Antibody Fv variants against a PqqD family protein

The target is a PqqD family protein from Streptomyces: MPLLQLTERTAFDPADGAGILLGGSQGDYFELNPVATLMLQAALRYDTAEEAVSHLRERIDASEDTLREGLADLTAQLAEKRLAEPGRTPTSSS

The starting Fv, with heavy (HC) and light (LC) chains each numbered sequentially: VH: QVQLVQSGAEVKKPGASVKVSCKAFGYTFSFYPIHWVRQAPGQGLEWVGWIDPGYGITKYAQKFQGRVTMTRDTSISTAYMELSRLRSDDTAVYYCARDLDPFIIDYMAVWGQGTMVTVSS VL: DIQMTQSPSSVSASVGDRVTIACRASQDIRNMLNWYQQRPGKAPQLLIYAADNLLSGVPSRFSGSGSGTDFTLTINSLQPEDFATYYCQQYRGMPSTFGGGTKLEIK

All structures here are computed rather than measured, so every effect on binding is a prediction.

1. What does LC Met94Tyr do in CDR-L3? Computed binding goes up sharply, and this design becomes the current lead. Methionine has no steady contact with the target, whereas tyrosine lies against target Glu31 and hydrogen-bonds to it. A ring tipped with a hydroxyl seems well suited to this acidic neighbor. HC Trp50 also gains contact with target Ala18.

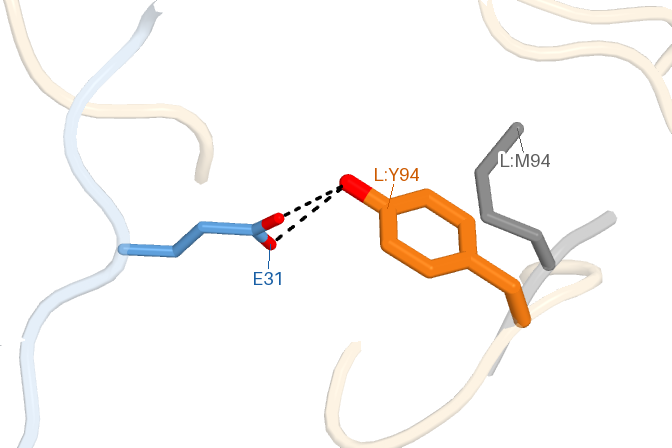
LC Met94Tyr beside target Glu31, with the old side chain gray, the new one orange and the target blue. Only one of the repeated predictions is pictured each time, with dashes for its possible hydrogen bonds; some don't hold up in repeat predictions, and the text doesn't count them.

2. How does HC Trp50Thr fare in CDR-H2? It comes out behind the current lead in the prediction and is dropped. Tryptophan rests against target Ala18 and Pro34, which threonine is apparently too short to reach. LC Tyr94 also loses its hold on target Glu31, suggesting that the large ring supports contacts beyond its own.

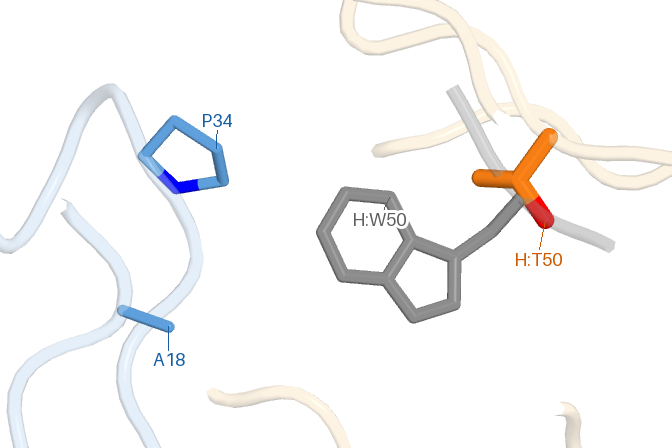
HC Trp50Thr with target Ala18 and Pro34.

3. What follows from pairing HC Thr28His and HC Ser30His in CDR-H1? Computed binding stays about level, and neither is kept. HC His28 hydrogen-bonds to target Glu69, where threonine only grazes target Thr66. HC His30 retains serine's bond to the target Asp61 backbone and adds contact with target Ala62, while the HC Pro102 backbone bonds to target Gln77. Losses may cancel these gains: HC Gly54 gives up its backbone bond to target Asp61, HC Thr74 its packing there, and HC Trp50 its contact with target Ala18.

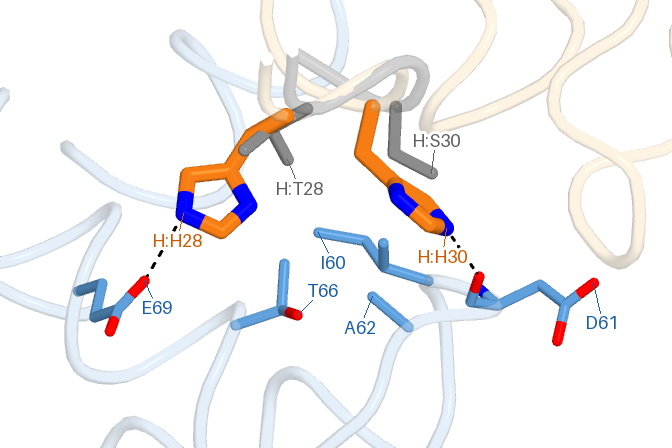
HC Thr28His and HC Ser30His with target Asp61, Ala62, Thr66 and Glu69.

4. What about HC Tyr55Phe in CDR-H2 with HC Ile104Asp in CDR-H3? The design falls far behind in the prediction and is set aside. In the current lead, HC Tyr55 lies against target Pro34, Leu38 and Arg59, while HC Ile104 brushes target Phe30 through Asn33, Gln77 and Lys81. The variant cannot be placed reliably, so its contacts are unknown. A new negative charge near target Phe30 and Glu31 may be unfavorable, but neither edit is tested alone.

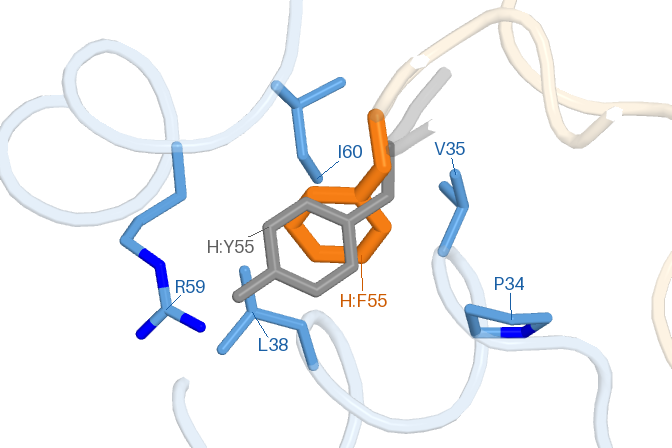
HC Tyr55Phe with target Pro34, Leu38 and Arg59.

5. What happens with HC Asp106Ile and HC Tyr107Gly in CDR-H3? Computed binding goes up, and both edits join the current lead. Neither position touches the target steadily before or after, so the pair probably acts indirectly, perhaps through loop shape. HC Phe31 gains contact with target Leu67, the HC Pro102 backbone bonds to target Asn33, and HC Phe103 trades target Gly70 for Gln77.

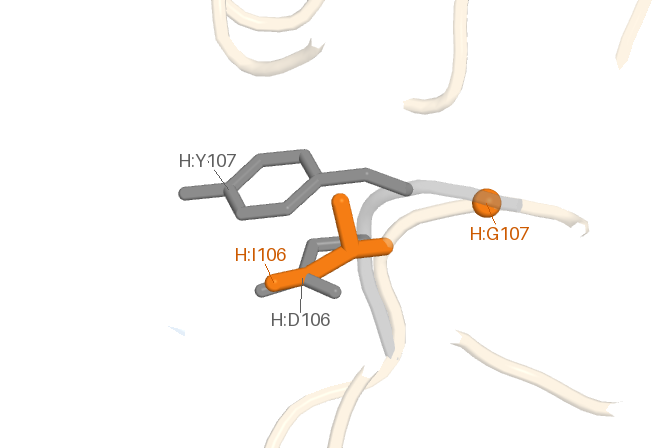
HC Asp106Ile and HC Tyr107Gly, with no target residue close enough to be drawn.

6. How does HC Tyr55Glu compare? It draws about even in the prediction and is not adopted. Glutamate keeps the contacts with target Pro34 and Leu38, and replaces packing against target Arg59 with a salt bridge. The charge pairing may simply compensate for the lost ring.

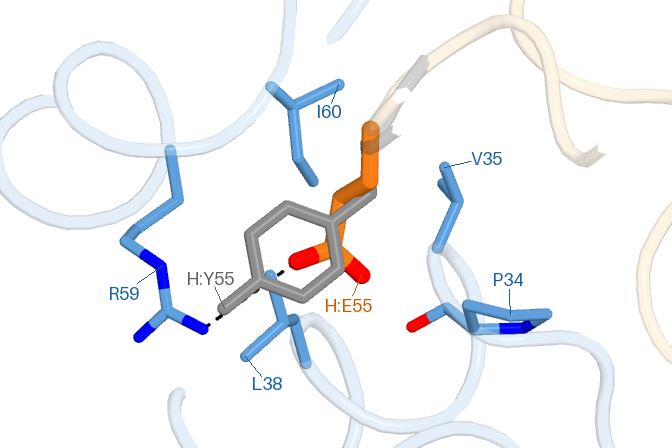
HC Tyr55Glu with target Pro34, Leu38 and Arg59.

7. What is the effect of HC Pro33Gly in CDR-H1? Computed binding goes down steeply, so the current lead stands. Proline sits against target Asn33, while glycine makes no lasting contact. HC Trp50 also loses target Ala18, HC Asp52 its packing against target Val35, and LC Tyr94 its hydrogen bond to target Glu31. Removing the side chain plausibly leaves a gap that loosens the surrounding interface.

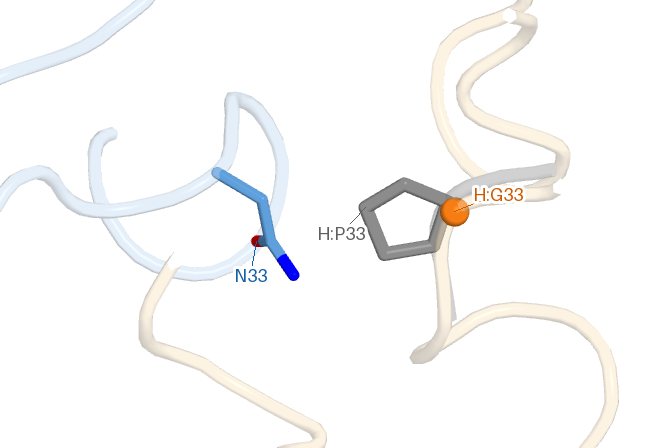
HC Pro33Gly with target Asn33.

8. Where does HC Tyr55Met with LC Met32Tyr land? Computed binding is essentially unchanged, and both edits are left out. HC Met55 keeps target Pro34 and Leu38 and exchanges Arg59 for the nonpolar Val35 and Ile60. In CDR-L1, LC Tyr32 preserves the contact with target Tyr29 and adds a hydrogen bond to its backbone, but LC Arg30 stops packing there. These exchanges may offset one another.

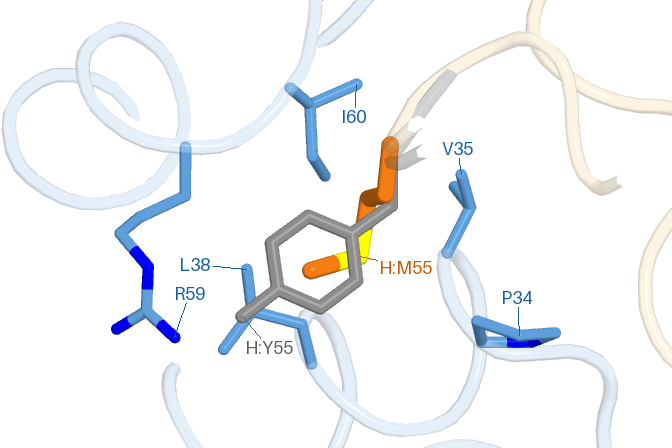
HC Tyr55Met with target Pro34, Val35, Leu38, Arg59 and Ile60.

9. What comes of HC Phe31Thr in CDR-H1 with HC Ile57Trp in CDR-H2? The pair comes out far behind in the prediction and is discarded. Phenylalanine nestles among target Val35, Met39, Thr66, Leu67 and Gly70, with its backbone bonded to Asn33; threonine only skims Asn33 and Thr66. HC Trp57 keeps isoleucine's contact with target Pro34 and adds Asp16 and Gly17. Vacating the largely nonpolar patch between the target's helices is the likelier cause, though the edits are not separated.

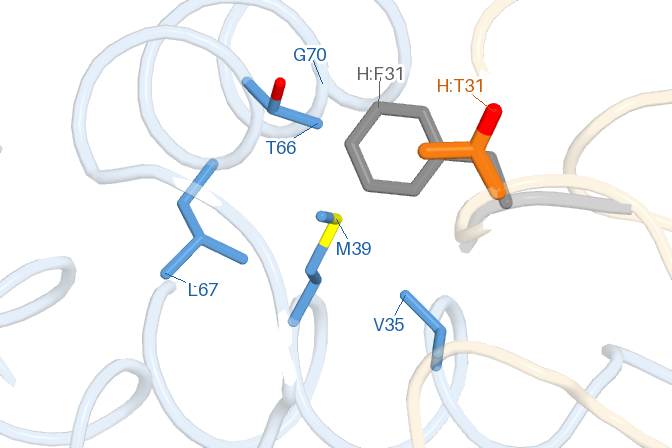
HC Phe31Thr with target Val35, Met39, Thr66, Leu67 and Gly70.

10. How do HC Asp52Tyr in CDR-H2 and HC Pro102Asn in CDR-H3 fare together? Computed binding goes down a long way, and neither is retained. In the current lead, HC Asp52 touches target Pro34 and Val35 and hydrogen-bonds to the latter's backbone, while the HC Pro102 backbone bonds to target Asn33. No dependable structure emerges for the variant, so crowding by tyrosine or a loop loosened by losing proline is only conjecture.

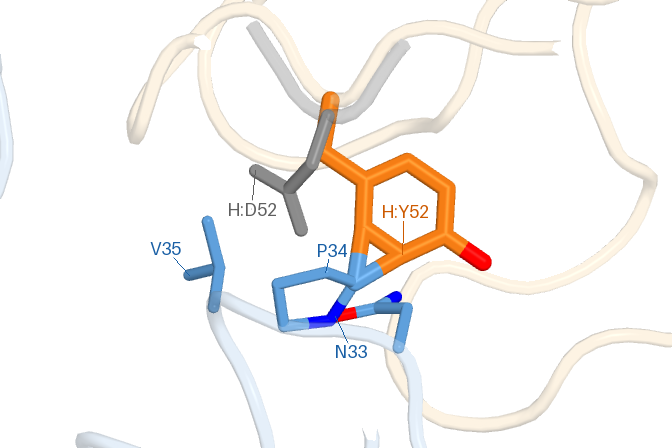
HC Asp52Tyr with target Asn33, Pro34 and Val35.

11. What if HC Asp52Trp is combined with HC Ile104Trp? The prediction puts this design far behind, leaving the current lead in place. Beforehand, aspartate meets target Pro34 and Val35, and isoleucine leans on target Phe30. Afterward, the arrangement is too uncertain to read. Either tryptophan could be too bulky for its site.

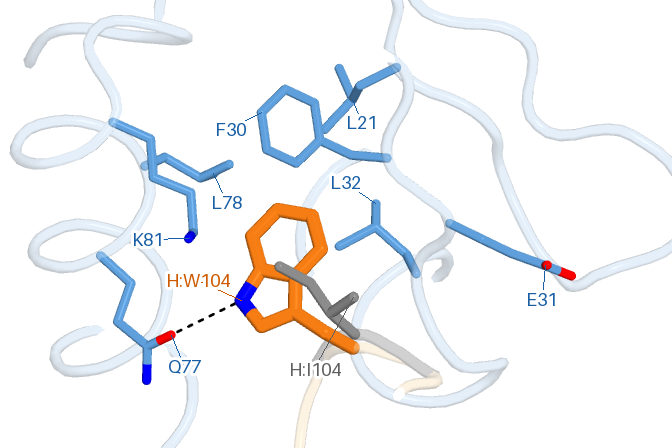
HC Ile104Trp with target Phe30, Glu31, Leu32, Gln77 and Lys81.

12. What does HC Pro33Leu do? It comes out ahead in the prediction and enters the current lead. Like proline, leucine rests against target Asn33. Elsewhere, HC Ile104 gains target Lys81 and HC Phe103 loses target Gln77. These small shifts do not clearly explain the gain, but the result with glycine suggests that filling this space matters.

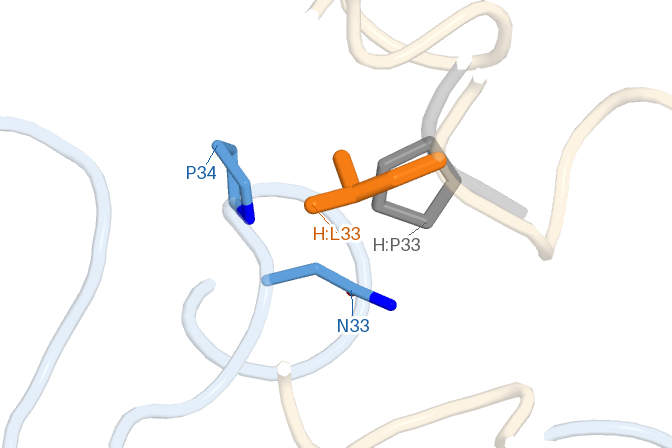
HC Pro33Leu with target Asn33 and Pro34.

13. How does HC Asp101Asn perform in CDR-H3? Computed binding holds about steady, so aspartate stays. Both side chains hydrogen-bond to target Gln77, which suggests that the charge is dispensable. Contact with target Met39 passes from HC Phe103 to HC Phe31, and HC Phe103 regains target Gly70.

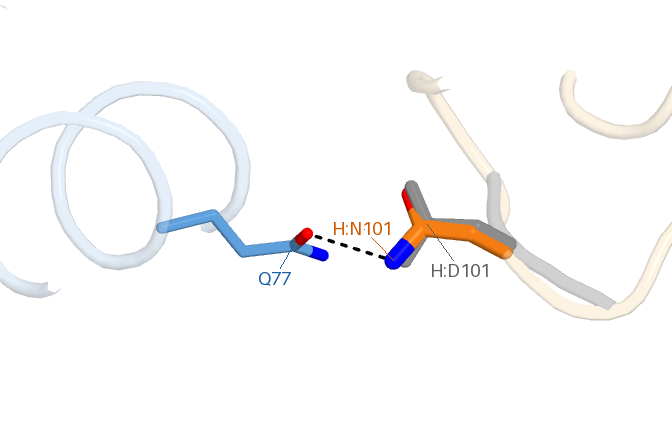
HC Asp101Asn with target Gln77.

14. What happens with HC Asp52Val? The prediction is roughly a tie, and the current lead is kept. Valine still touches target Pro34 and Val35 but cannot make aspartate's hydrogen bond, and HC Tyr55 loses target Pro34. A compact nonpolar side chain apparently serves about as well here.

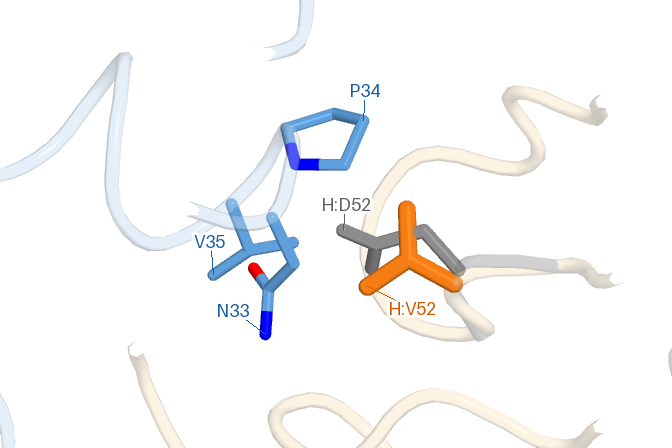
HC Asp52Val with target Asn33, Pro34 and Val35.

15. What is the effect of HC Asp52Gly? Computed binding hardly moves, and the edit is not carried forward. Glycine loses aspartate's contacts with target Pro34 and Val35, including the hydrogen bond, while HC Phe31 takes over target Met39 from HC Phe103. The aspartate's contacts therefore seem to contribute little overall.

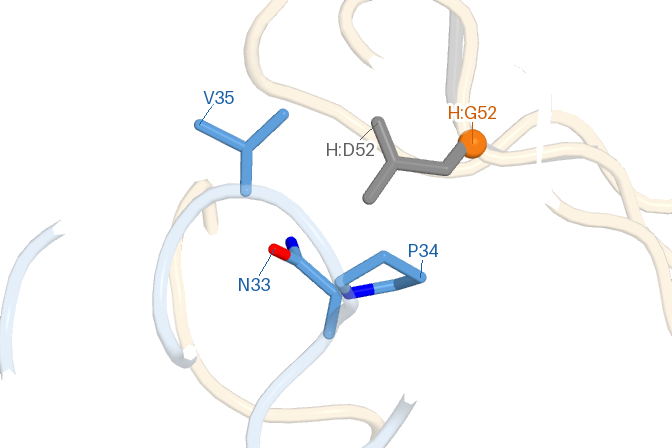
HC Asp52Gly with target Asn33, Pro34 and Val35.

Design 12 is the best overall, far ahead of the start in the prediction and with a confidently modeled interface. It carries LC Met94Tyr, HC Pro33Leu, HC Asp106Ile and HC Tyr107Gly: VH: QVQLVQSGAEVKKPGASVKVSCKAFGYTFSFYLIHWVRQAPGQGLEWVGWIDPGYGITKYAQKFQGRVTMTRDTSISTAYMELSRLRSDDTAVYYCARDLDPFIIIGMAVWGQGTMVTVSS VL: DIQMTQSPSSVSASVGDRVTIACRASQDIRNMLNWYQQRPGKAPQLLIYAADNLLSGVPSRFSGSGSGTDFTLTINSLQPEDFATYYCQQYRGYPSTFGGGTKLEIK

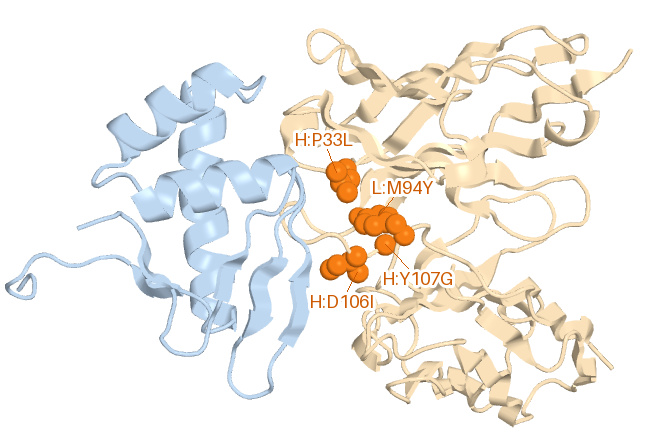
The whole final complex, with the target pale blue, the binder pale orange and side chains that differ from the start as orange spheres.

The predictions favor a binder that closely surrounds the target stretch from Glu31 to Val35. That means tyrosine at LC 94 to bond with target Glu31, a large aromatic at HC 50 over target Ala18 and Pro34, and a space-filling nonpolar side chain such as leucine at HC 33 against target Asn33. HC Phe31 and HC Phe103 cover the neighboring helices, and the backbones of HC Phe103 and HC Ile105 pair with target Asn33 and Glu31, though these two binder positions are never varied. Isolucine and glycine at HC 106 and 107 are favored together, despite making no steady contact.

There is latitude at HC 55 (tyrosine or glutamate, and probably methionine), HC 101 (aspartate or asparagine) and HC 52 (aspartate, valine or glycine). The predictions disfavor glycine at HC 33 and threonine at HC 50. Paired edits also argue, less firmly, against shrinking HC Phe31, replacing HC Pro102, putting a large aromatic at HC 52, or placing aspartate or tryptophan at HC 104.